Mutating a nanobody against a four helix bundle protein

An aspartate stood out at this site, a charged residue on a helix with isoleucine, phenylalanine and leucine for neighbours. It belonged to the target, a four helix bundle protein from Bacteroidota, or possibly one domain of it. The structures and binding effects described here were computed rather than measured, and may be mistaken.

Target sequence: MSFQDFTKLDVWIFARKVTNSIYTLTKKFPSSEQFGLTNQMRRCAVSVPSNIAEGCGRHTTKGKLVFFYISRGSLFELETQLYISLDQNFIDEIVFSEALEEIQASKKLLNGFINYFKKLEDGK

Starting nanobody: QLQLVESGGGLVQAGGSLRLSCTASGSTYSMGWFRQGPGKEREFVAVIYWELGITYYVDSVKGRFTISRDNAKNTLYLQMNSLKSEDTAVYYCAASVGPLYWMEYWGKGTRVTVSS

Predicted starting complex, target first:
Amino acid sequence: MSFQDFTKLDVWIFARKVTNSIYTLTKKFPSSEQFGLTNQMRRCAVSVPSNIAEGCGRHTTKGKLVFFYISRGSLFELETQLYISLDQNFIDEIVFSEALEEIQASKKLLNGFINYFKKLEDGK
Amino acid sequence: QLQLVESGGGLVQAGGSLRLSCTASGSTYSMGWFRQGPGKEREFVAVIYWELGITYYVDSVKGRFTISRDNAKNTLYLQMNSLKSEDTAVYYCAASVGPLYWMEYWGKGTRVTVSS
């Protein structure tokens, strides 16, 4: 498998699953949040797999890492927004815990992916 | 080449339990289970990233199946409880050796038949 086939990467596959989960849970948000938290969470969730794919298309390891870091930043932002969703009672604790588990798994996979490329860059 | 050998398949009644095993010939980054039911495409069941502490399951098996690993035996397990006829399939062990390619290596499969 090559980096050009990013659809085979587990980090991308699970980021896509996180995105789907966010779209599902935000369908139940109040319509008043259409341009607020609903929009912000969906954009942030989409950014995670999108930046993984973008990094895979970059030529150099350093260039790849720029986008993988952006993707990780989006995961931290999304986690914050999930907590806010719970605080506002837009989701219950069961929905929150399930989504948080997916976000945390995606963060761990992405960190492992990033660390692999960091070692390649550092070994120069 | 990493080799994966499954065992533990068989015939079991609905509501019963079965444990699948998969022995790997070397180190792995992730290991998991996939299955292919009659007339269906191969589908993901569960994966473990043992050094990262992550397990993941397809929704249809959550709460019924447990994936685990015995590092001393280099063996992956799938404990299947509360089996349903829909779980009838050939179960495949799969593994990756690094983060660059998901499920690069595959076993030959072990058949599980759940009778009603």
């Amino acid at each position: 498998m090559s980096f050009q086939d990013f659809t085979k990467l587990d980090v991308w596959i699970f980021a896509r699953k996180v995105t789907n989960s966010i779209y599902t849970l935000t369908k139940k948000f109040p319509s008043s949040e259409q341009f607020g938290l609903t929009n912000q969470m969906r954009r942030c969730a989409v950014s995670v797999p999108s930046n993984i794919a973008e990094g895979c298309g970059r030529h150099t390891t350093k260039g790849k890492l720029v986008f993988f870091y952006i993707s990780r930043g989006s995961l931290f932002e999304l986690e914050t927004q999930l907590y806010i969703s719970l605080d506002q009672n837009f989701i219950d604790e069961i929905v929150f815990s399930e989504a948080l588990e997916e976000i945390q798994a995606s963060k761990k996979l992405l960190n492992g992916f990033i660390n692999y490329f960091k070692k390649l860059e550092d070994g120069k | 080449q990493l080799q994966l050998v499954e065992s533990g398949g068989g015939l079991v009644q609905a509501g019963g339990s079965l444990r699948l095993s998969c022995t790997a010939s070397g180190s792995t980054y992730s290991m998991g289970w996939f299955r292919q039911g009659p007339g269906k495409e191969r589908e993901f069941v569960a994966v473990i990233y043992w050094e990262l502490g992550i397990t993941y399951y397809v929704d249809s098996v959550k709460g019924r199946f447990t994936i685990s690993r015995d590092n001393a035996k280099n063996t992956l397990y799938l404990q299947m409880n509360s089996l349903k006829s829909e779980d009838t399939a050939v179960y495949y062990c799969a593994a990756s050796v690094g983060p660059l390619y998901w499920m690069e290596y595959w076993g030959k499969g072990t058949r599980v038949t759940v009778s009603s």

With each chain numbered sequentially, not by an antibody scheme, that aspartate was Asp10. The binder's Tyr49 hydrogen-bonded to it, while binder residues Leu52, Ile54 and Tyr56 lay along the target helix bearing Ala105, Lys108 and Leu109. The binder's third loop, from Pro99 to Trp102, reached residues near both ends of the target chain. Each mutant was made from the running best and compared with it.

1. The mutation p.Tyr49Phe was predicted to weaken binding greatly. The binder's tyrosine had rested against target Asp10 and Leu109, and the mutant could not be placed reliably on the target. Phenylalanine lacks only the hydroxyl, which suggested that the hydrogen bond to Asp10 mattered.

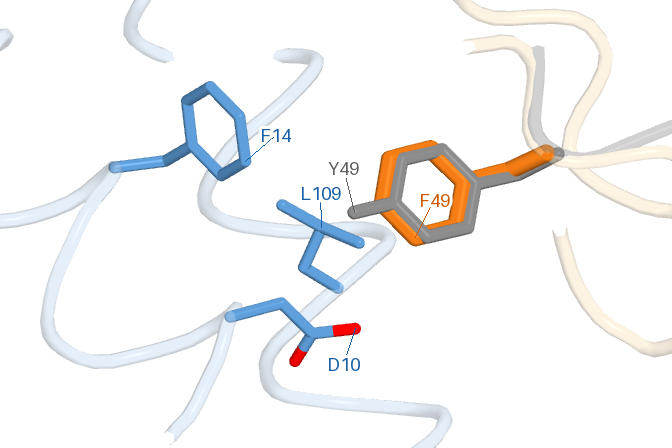
The site of p.Tyr49Phe, with the old side chain in gray, the new one in orange, and target Asp10, Phe14 and Leu109 in blue. These views use one predicted model apiece and draw its polar contacts as dashes; the text counts only contacts that most of the models share.

2. With p.Pro99Ala, predicted binding was much weaker. The binder's proline had leaned on the rings of target Phe113 and Tyr116, and no convincing binding arrangement remained. Alanine offers less surface and a freer backbone, either of which may have hurt this version of the loop.

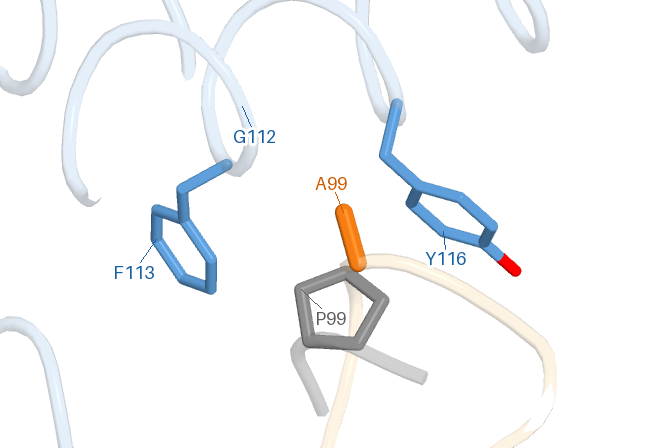
The mutation p.Pro99Ala beside target Gly112, Phe113 and Tyr116.

3. Predicted binding was reduced by p.Ser30Lys. The binder's serine had made no consistent contact with the target, and the lysine mutant's placement was uncertain, so the contacts did not explain the loss.

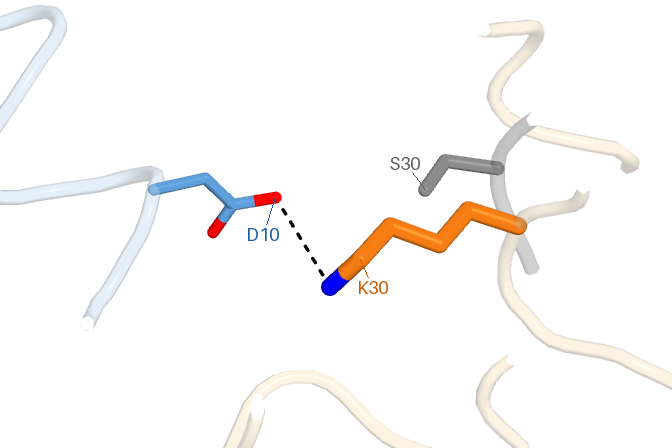
A view of p.Ser30Lys with target Asp10.

4. The mutation p.Pro99Thr was predicted to destabilize the complex. No dependable structure showed whether threonine could take over the contacts with target Phe113 and Tyr116. The penalty was smaller than with alanine, perhaps because a branched side chain restrains the backbone somewhat.

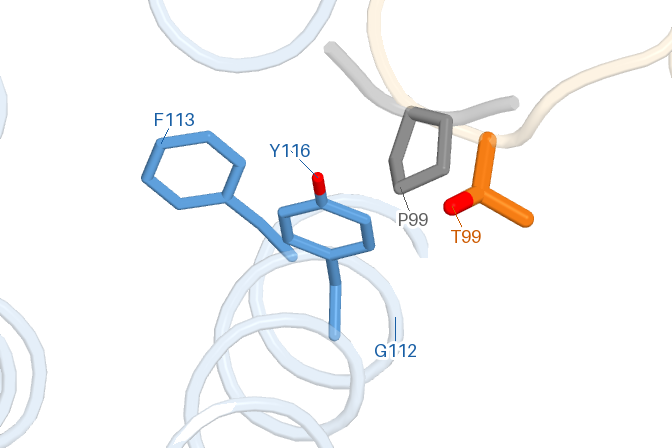
Target Gly112, Phe113 and Tyr116 around p.Pro99Thr.

5. Combining p.Tyr49Asn, p.Pro99Tyr and p.Trp102Pro sharply reduced predicted binding. All three replaced interface residues, and the binder's position became unclear. Its Trp102 had covered target Asp10, Ile13 and Phe14 and shared a backbone hydrogen bond with target Lys8. Proline has neither a broad aromatic ring nor a backbone NH, though the blame could not be assigned to one mutation.

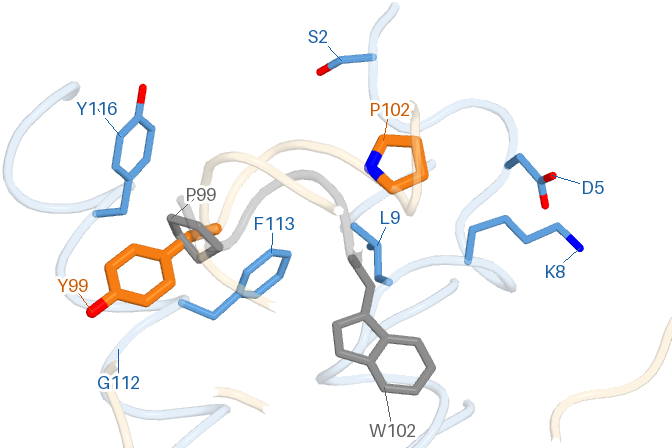
The mutations p.Pro99Tyr and p.Trp102Pro, with target residues including Lys8, Leu9, Phe113 and Tyr116.

6. On its own, p.Pro99Asn was predicted to weaken binding severely. The mutant had no well-defined position on the target. With the rest of the loop as it stood, a polar amide was probably a poor substitute for proline against target Phe113 and Tyr116.

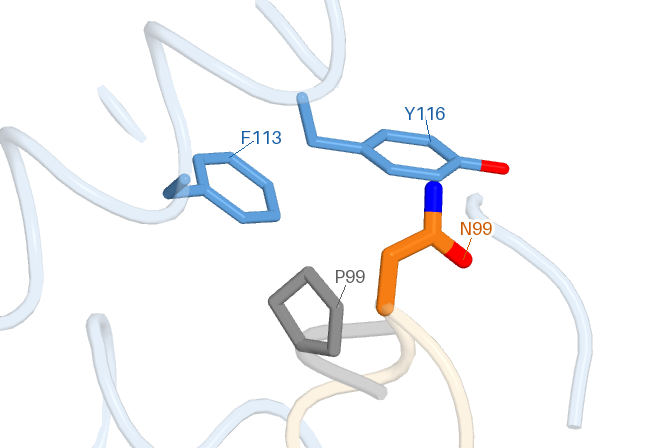
The p.Pro99Asn mutant laid onto the earlier design's pose, with target Phe113 and Tyr116.

7. Predicted binding was far weaker with p.Pro99Thr, p.Leu100Val and p.Trp102Arg together. The binder's Leu100 had nestled against target Phe3, Tyr116 and Phe117. Shortening it while swapping tryptophan for a charged residue plausibly cost hydrophobic contact, but no reliable structure emerged and the three effects could not be separated.

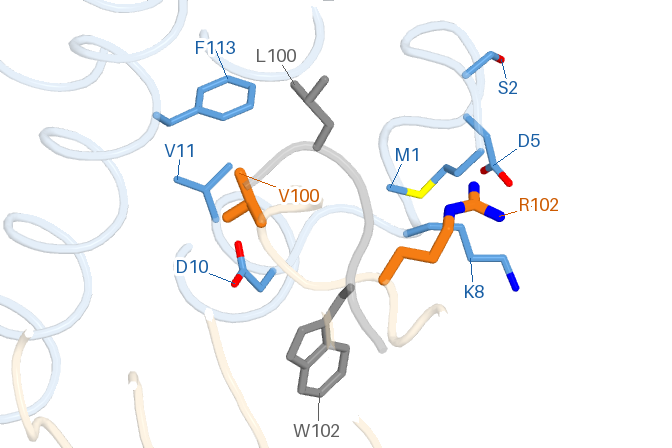
The mutations p.Leu100Val and p.Trp102Arg overlaid on the earlier pose, with target residues including Lys8, Asp10 and Phe113.

8. The mutation p.Tyr101Val was predicted to strengthen binding, and this mutant became the running best. The binder's tyrosine had lain against target Met1, whereas valine only grazed target Lys8. Binder Pro99 also lost its contact with target Phe113, so the contacts did not account for the gain. A smaller residue may simply have suited the loop's shape.

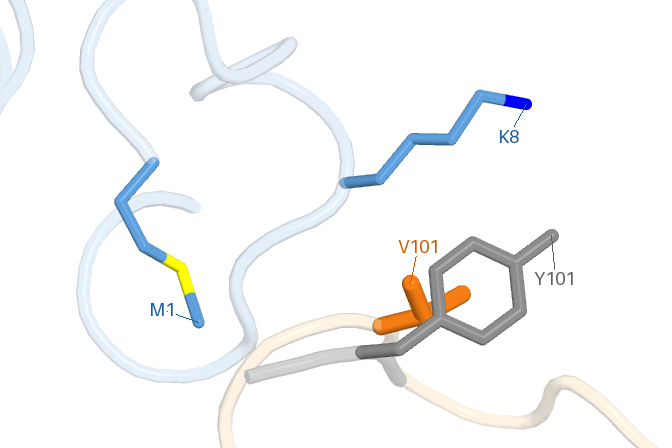
A view of p.Tyr101Val with target Met1 and Lys8.

9. Made on the new Val101 background, p.Leu52Gly was predicted to destabilize the complex greatly. The binder's Leu52 had met target Leu109, and without it the binding mode was uncertain. Glycine removed the hydrophobic side chain and may also have loosened the loop.

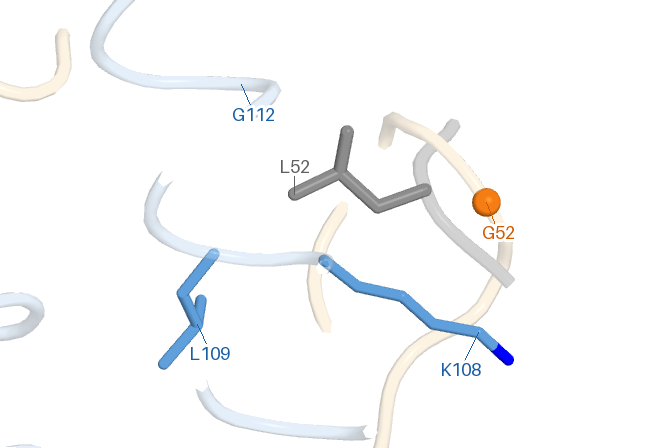
Target Lys108, Leu109 and Gly112 around p.Leu52Gly.

10. With p.Trp102Asn, predicted binding was heavily reduced. Asparagine kept no lasting contact, giving up both the packing on target Asp10, Ile13 and Phe14 and the backbone bond to Lys8. Binder Leu52 and Ile54 also left target Leu109, and binder Leu100 left target Tyr116. New contacts, including a backbone hydrogen bond from binder Pro99 to target Asp10, apparently could not compensate.

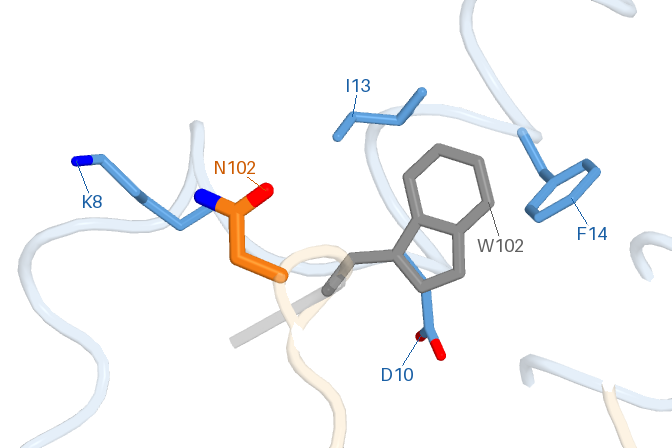
The mutation p.Trp102Asn beside target Lys8, Asp10, Ile13 and Phe14.

11. The mutation p.Trp102Val left predicted binding much weaker. Valine did not engage the target consistently, and the binder shifted. Its Pro99 gained contacts with target Asp10 and Phe113, while its Leu100 lost target Tyr116. Hydrophobic character alone seemed insufficient at binder position 102 without the reach of tryptophan.

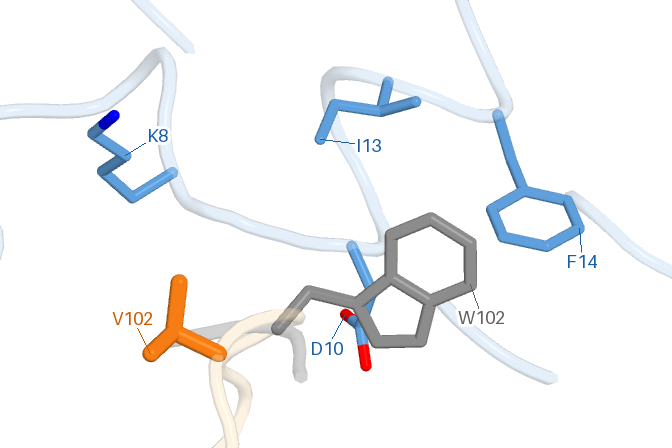
A view of p.Trp102Val with target Lys8, Asp10, Ile13 and Phe14.

12. Together, p.Tyr29Glu, p.Tyr49Phe and p.Pro99Ala were predicted to weaken binding greatly. No trustworthy arrangement emerged, and the last two had each been costly in the starting design. Binder Tyr29 had just brushed target Asp10, so a glutamate there might have added charge repulsion, although that was not tested alone.

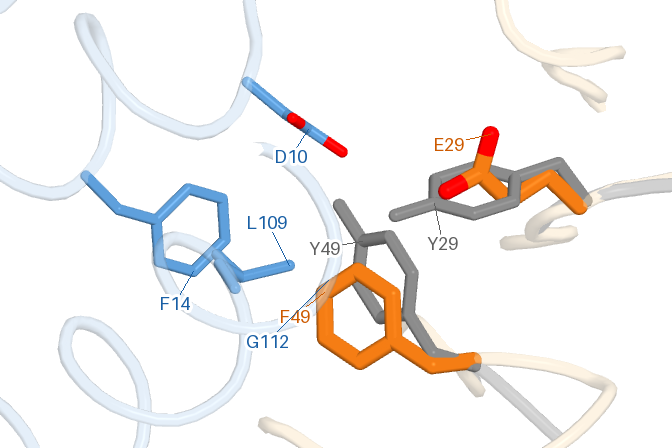
The mutations p.Tyr49Phe and p.Tyr29Glu overlaid on the earlier pose, with target Asp10, Phe14, Leu109 and Gly112.

13. Predicted binding was sharply reduced by p.Tyr49His. The mutant's position on the target could not be settled. Histidine can form hydrogen bonds but is shorter than tyrosine. Taken with the phenylalanine result, this suggested that the position needed both a ring against target Leu109 and a donor able to reach target Asp10.

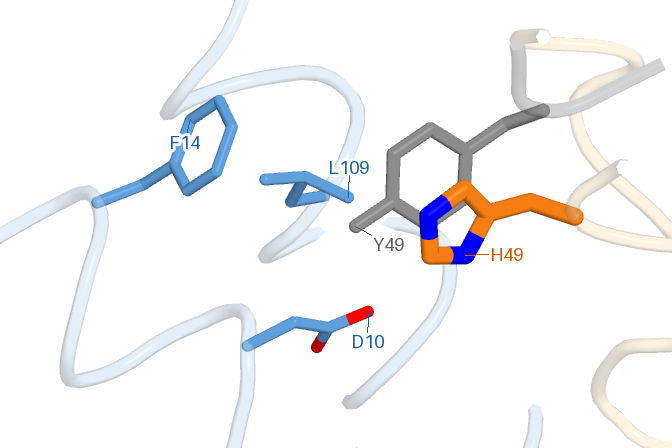
Target Asp10, Phe14 and Leu109 around p.Tyr49His.

14. The mutation p.Ile54Gln was predicted to destabilize the complex severely. Isoleucine had spanned target Ala105, Lys108 and Leu109, but glutamine held only Ala105, probably because an amide suited this largely nonpolar surface poorly. Binder Tyr56 gained a hydrogen bond to the backbone of target Ala105 and a contact with Leu109. However, binder Trp102 lost its bond to target Lys8, and binder Lys62 came near the similarly charged target Lys17.

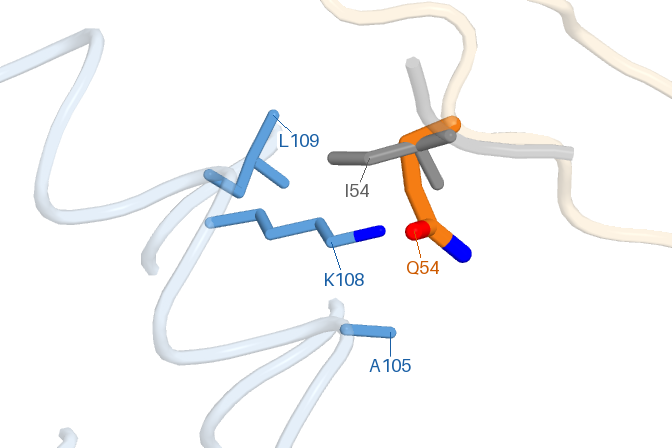
The mutation p.Ile54Gln beside target Ala105, Lys108 and Leu109.

15. With p.Trp102Ile, predicted binding was far weaker. Isoleucine touched target Lys8 instead of Asp10, Ile13 and Phe14, and binder Leu100 again lost target Tyr116. Binder Val101 took over the backbone hydrogen bond to Lys8, which implied that such a bond could not make up for the missing tryptophan ring.

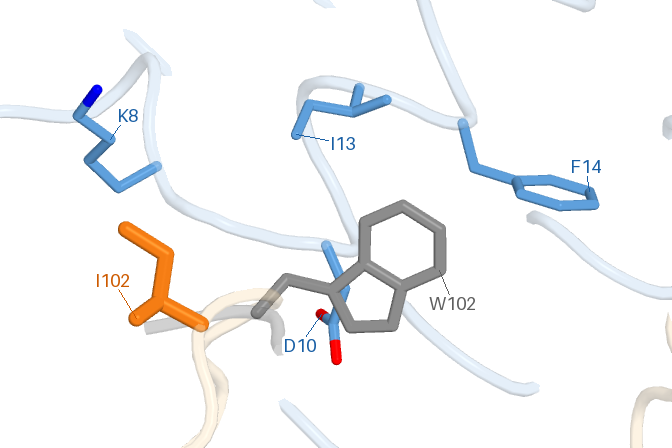
A view of p.Trp102Ile with target Lys8, Asp10, Ile13 and Phe14.

16. Predicted binding was improved by p.Ile54Phe, which joined Val101 in the running best. Phenylalanine lay on the same target residues as isoleucine, Ala105, Lys108 and Leu109, and binder Tyr56 gained contact with target Glu101. The larger ring may have covered the helix more fully, since alanine leaves room and lysine offers a hydrocarbon stem.

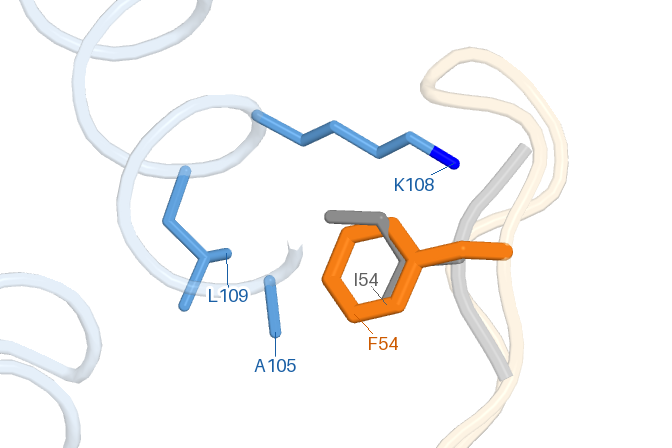
Target Ala105, Lys108 and Leu109 around p.Ile54Phe.

17. The combination of p.Tyr29Trp, p.Pro99Asn and p.Leu100Phe was predicted to stabilize the complex, and all three were carried forward. Binder Trp29 hydrogen-bonded to target Asp10, which tyrosine had only skimmed. Binder Phe100 kept leucine's contacts with target Phe3 and Tyr116, traded Phe117 for Gly112 and Phe113, and made a backbone hydrogen bond with Asp10. Binder Asn99 gave up target Tyr116 and scarcely reached Phe3. Asparagine had been very costly alone in the starting design, so Phe100 may have taken over proline's packing role, but no single mutation could be credited.

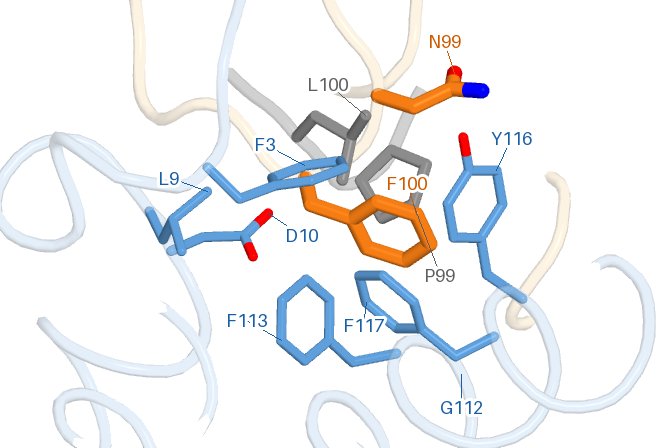
The mutations p.Leu100Phe and p.Pro99Asn, with target residues including Phe3, Asp10, Gly112, Phe113 and Tyr116.

18. After p.Val101Leu, predicted binding was essentially unchanged, and the running best kept valine. Leucine rested on target Lys8, where valine had made only glancing contact with Lys8 and Asp10. That extra contact appeared to be worth little.

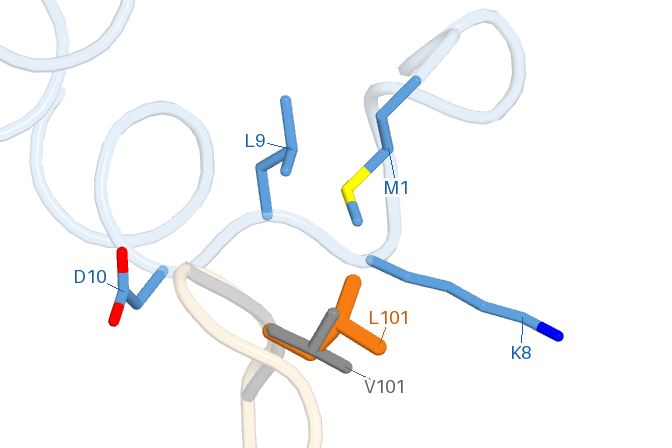
The mutation p.Val101Leu beside target Met1, Lys8, Leu9 and Asp10.

19. The mutant with p.Tyr49Arg, p.Tyr56Ile and p.Trp102Tyr had much weaker predicted binding. It replaced two binder residues that contacted target Asp10, along with Tyr56, which had stretched across target Phe14, Lys17, Glu101, Glu102 and Ala105. Altering so much aromatic surface probably spoiled the fit, but no clear binding mode remained and the individual effects were unknown.

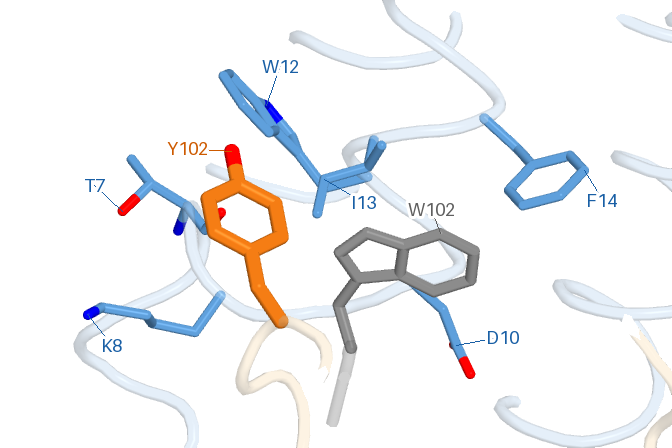
The mutation p.Trp102Tyr overlaid on the earlier pose, with target residues including Lys8, Asp10, Ile13 and Phe14.

The best design overall was mutant 17, carrying p.Tyr29Trp, p.Ile54Phe, p.Pro99Asn, p.Leu100Phe and p.Tyr101Val. Its predicted binding was far stronger than that of the starting nanobody, and its interface was modelled with confidence.

Final sequence: QLQLVESGGGLVQAGGSLRLSCTASGSTWSMGWFRQGPGKEREFVAVIYWELGFTYYVDSVKGRFTISRDNAKNTLYLQMNSLKSEDTAVYYCAASVGNFVWMEYWGKGTRVTVSS

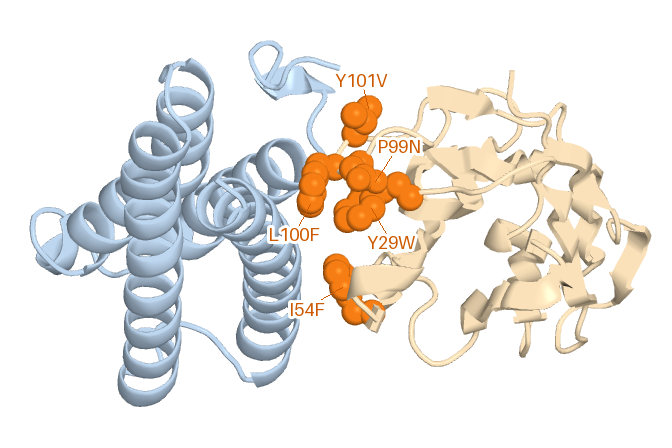
The whole final complex, with the target in pale blue, the binder in pale orange and the side chains that differ from the start as orange spheres.

The predictions favored a binder that surrounded target Asp10 with hydrogen bonds and covered the nearby nonpolar surface with aromatic rings. Binder Tyr49, Trp29 and the backbone of Phe100 supplied those bonds. For packing, the predictions favored binder Trp102 over target Ile13 and Phe14, and Phe100 among target Phe3, Phe113 and Tyr116. Along the target helix from Ala105 to Leu109, they favored hydrophobic residues at binder positions 52 and 54, with phenylalanine the best tried at 54 and Tyr56 alongside. Binder position 101 did about equally well with valine or leucine. Binder Lys62 formed a salt bridge with target Glu101, and binder Asp59 sat near the like charge of target Glu98, but neither was tested.

The changes to avoid, as predicted, were replacing the binder's Tyr49 even with a close relative, shrinking Trp102, stripping Leu52 to glycine, making position 54 polar and putting lysine at 30. Replacing binder Pro99 was tolerated only in the design that also gained Trp29 and Phe100, so the predictions favored keeping those three mutations together.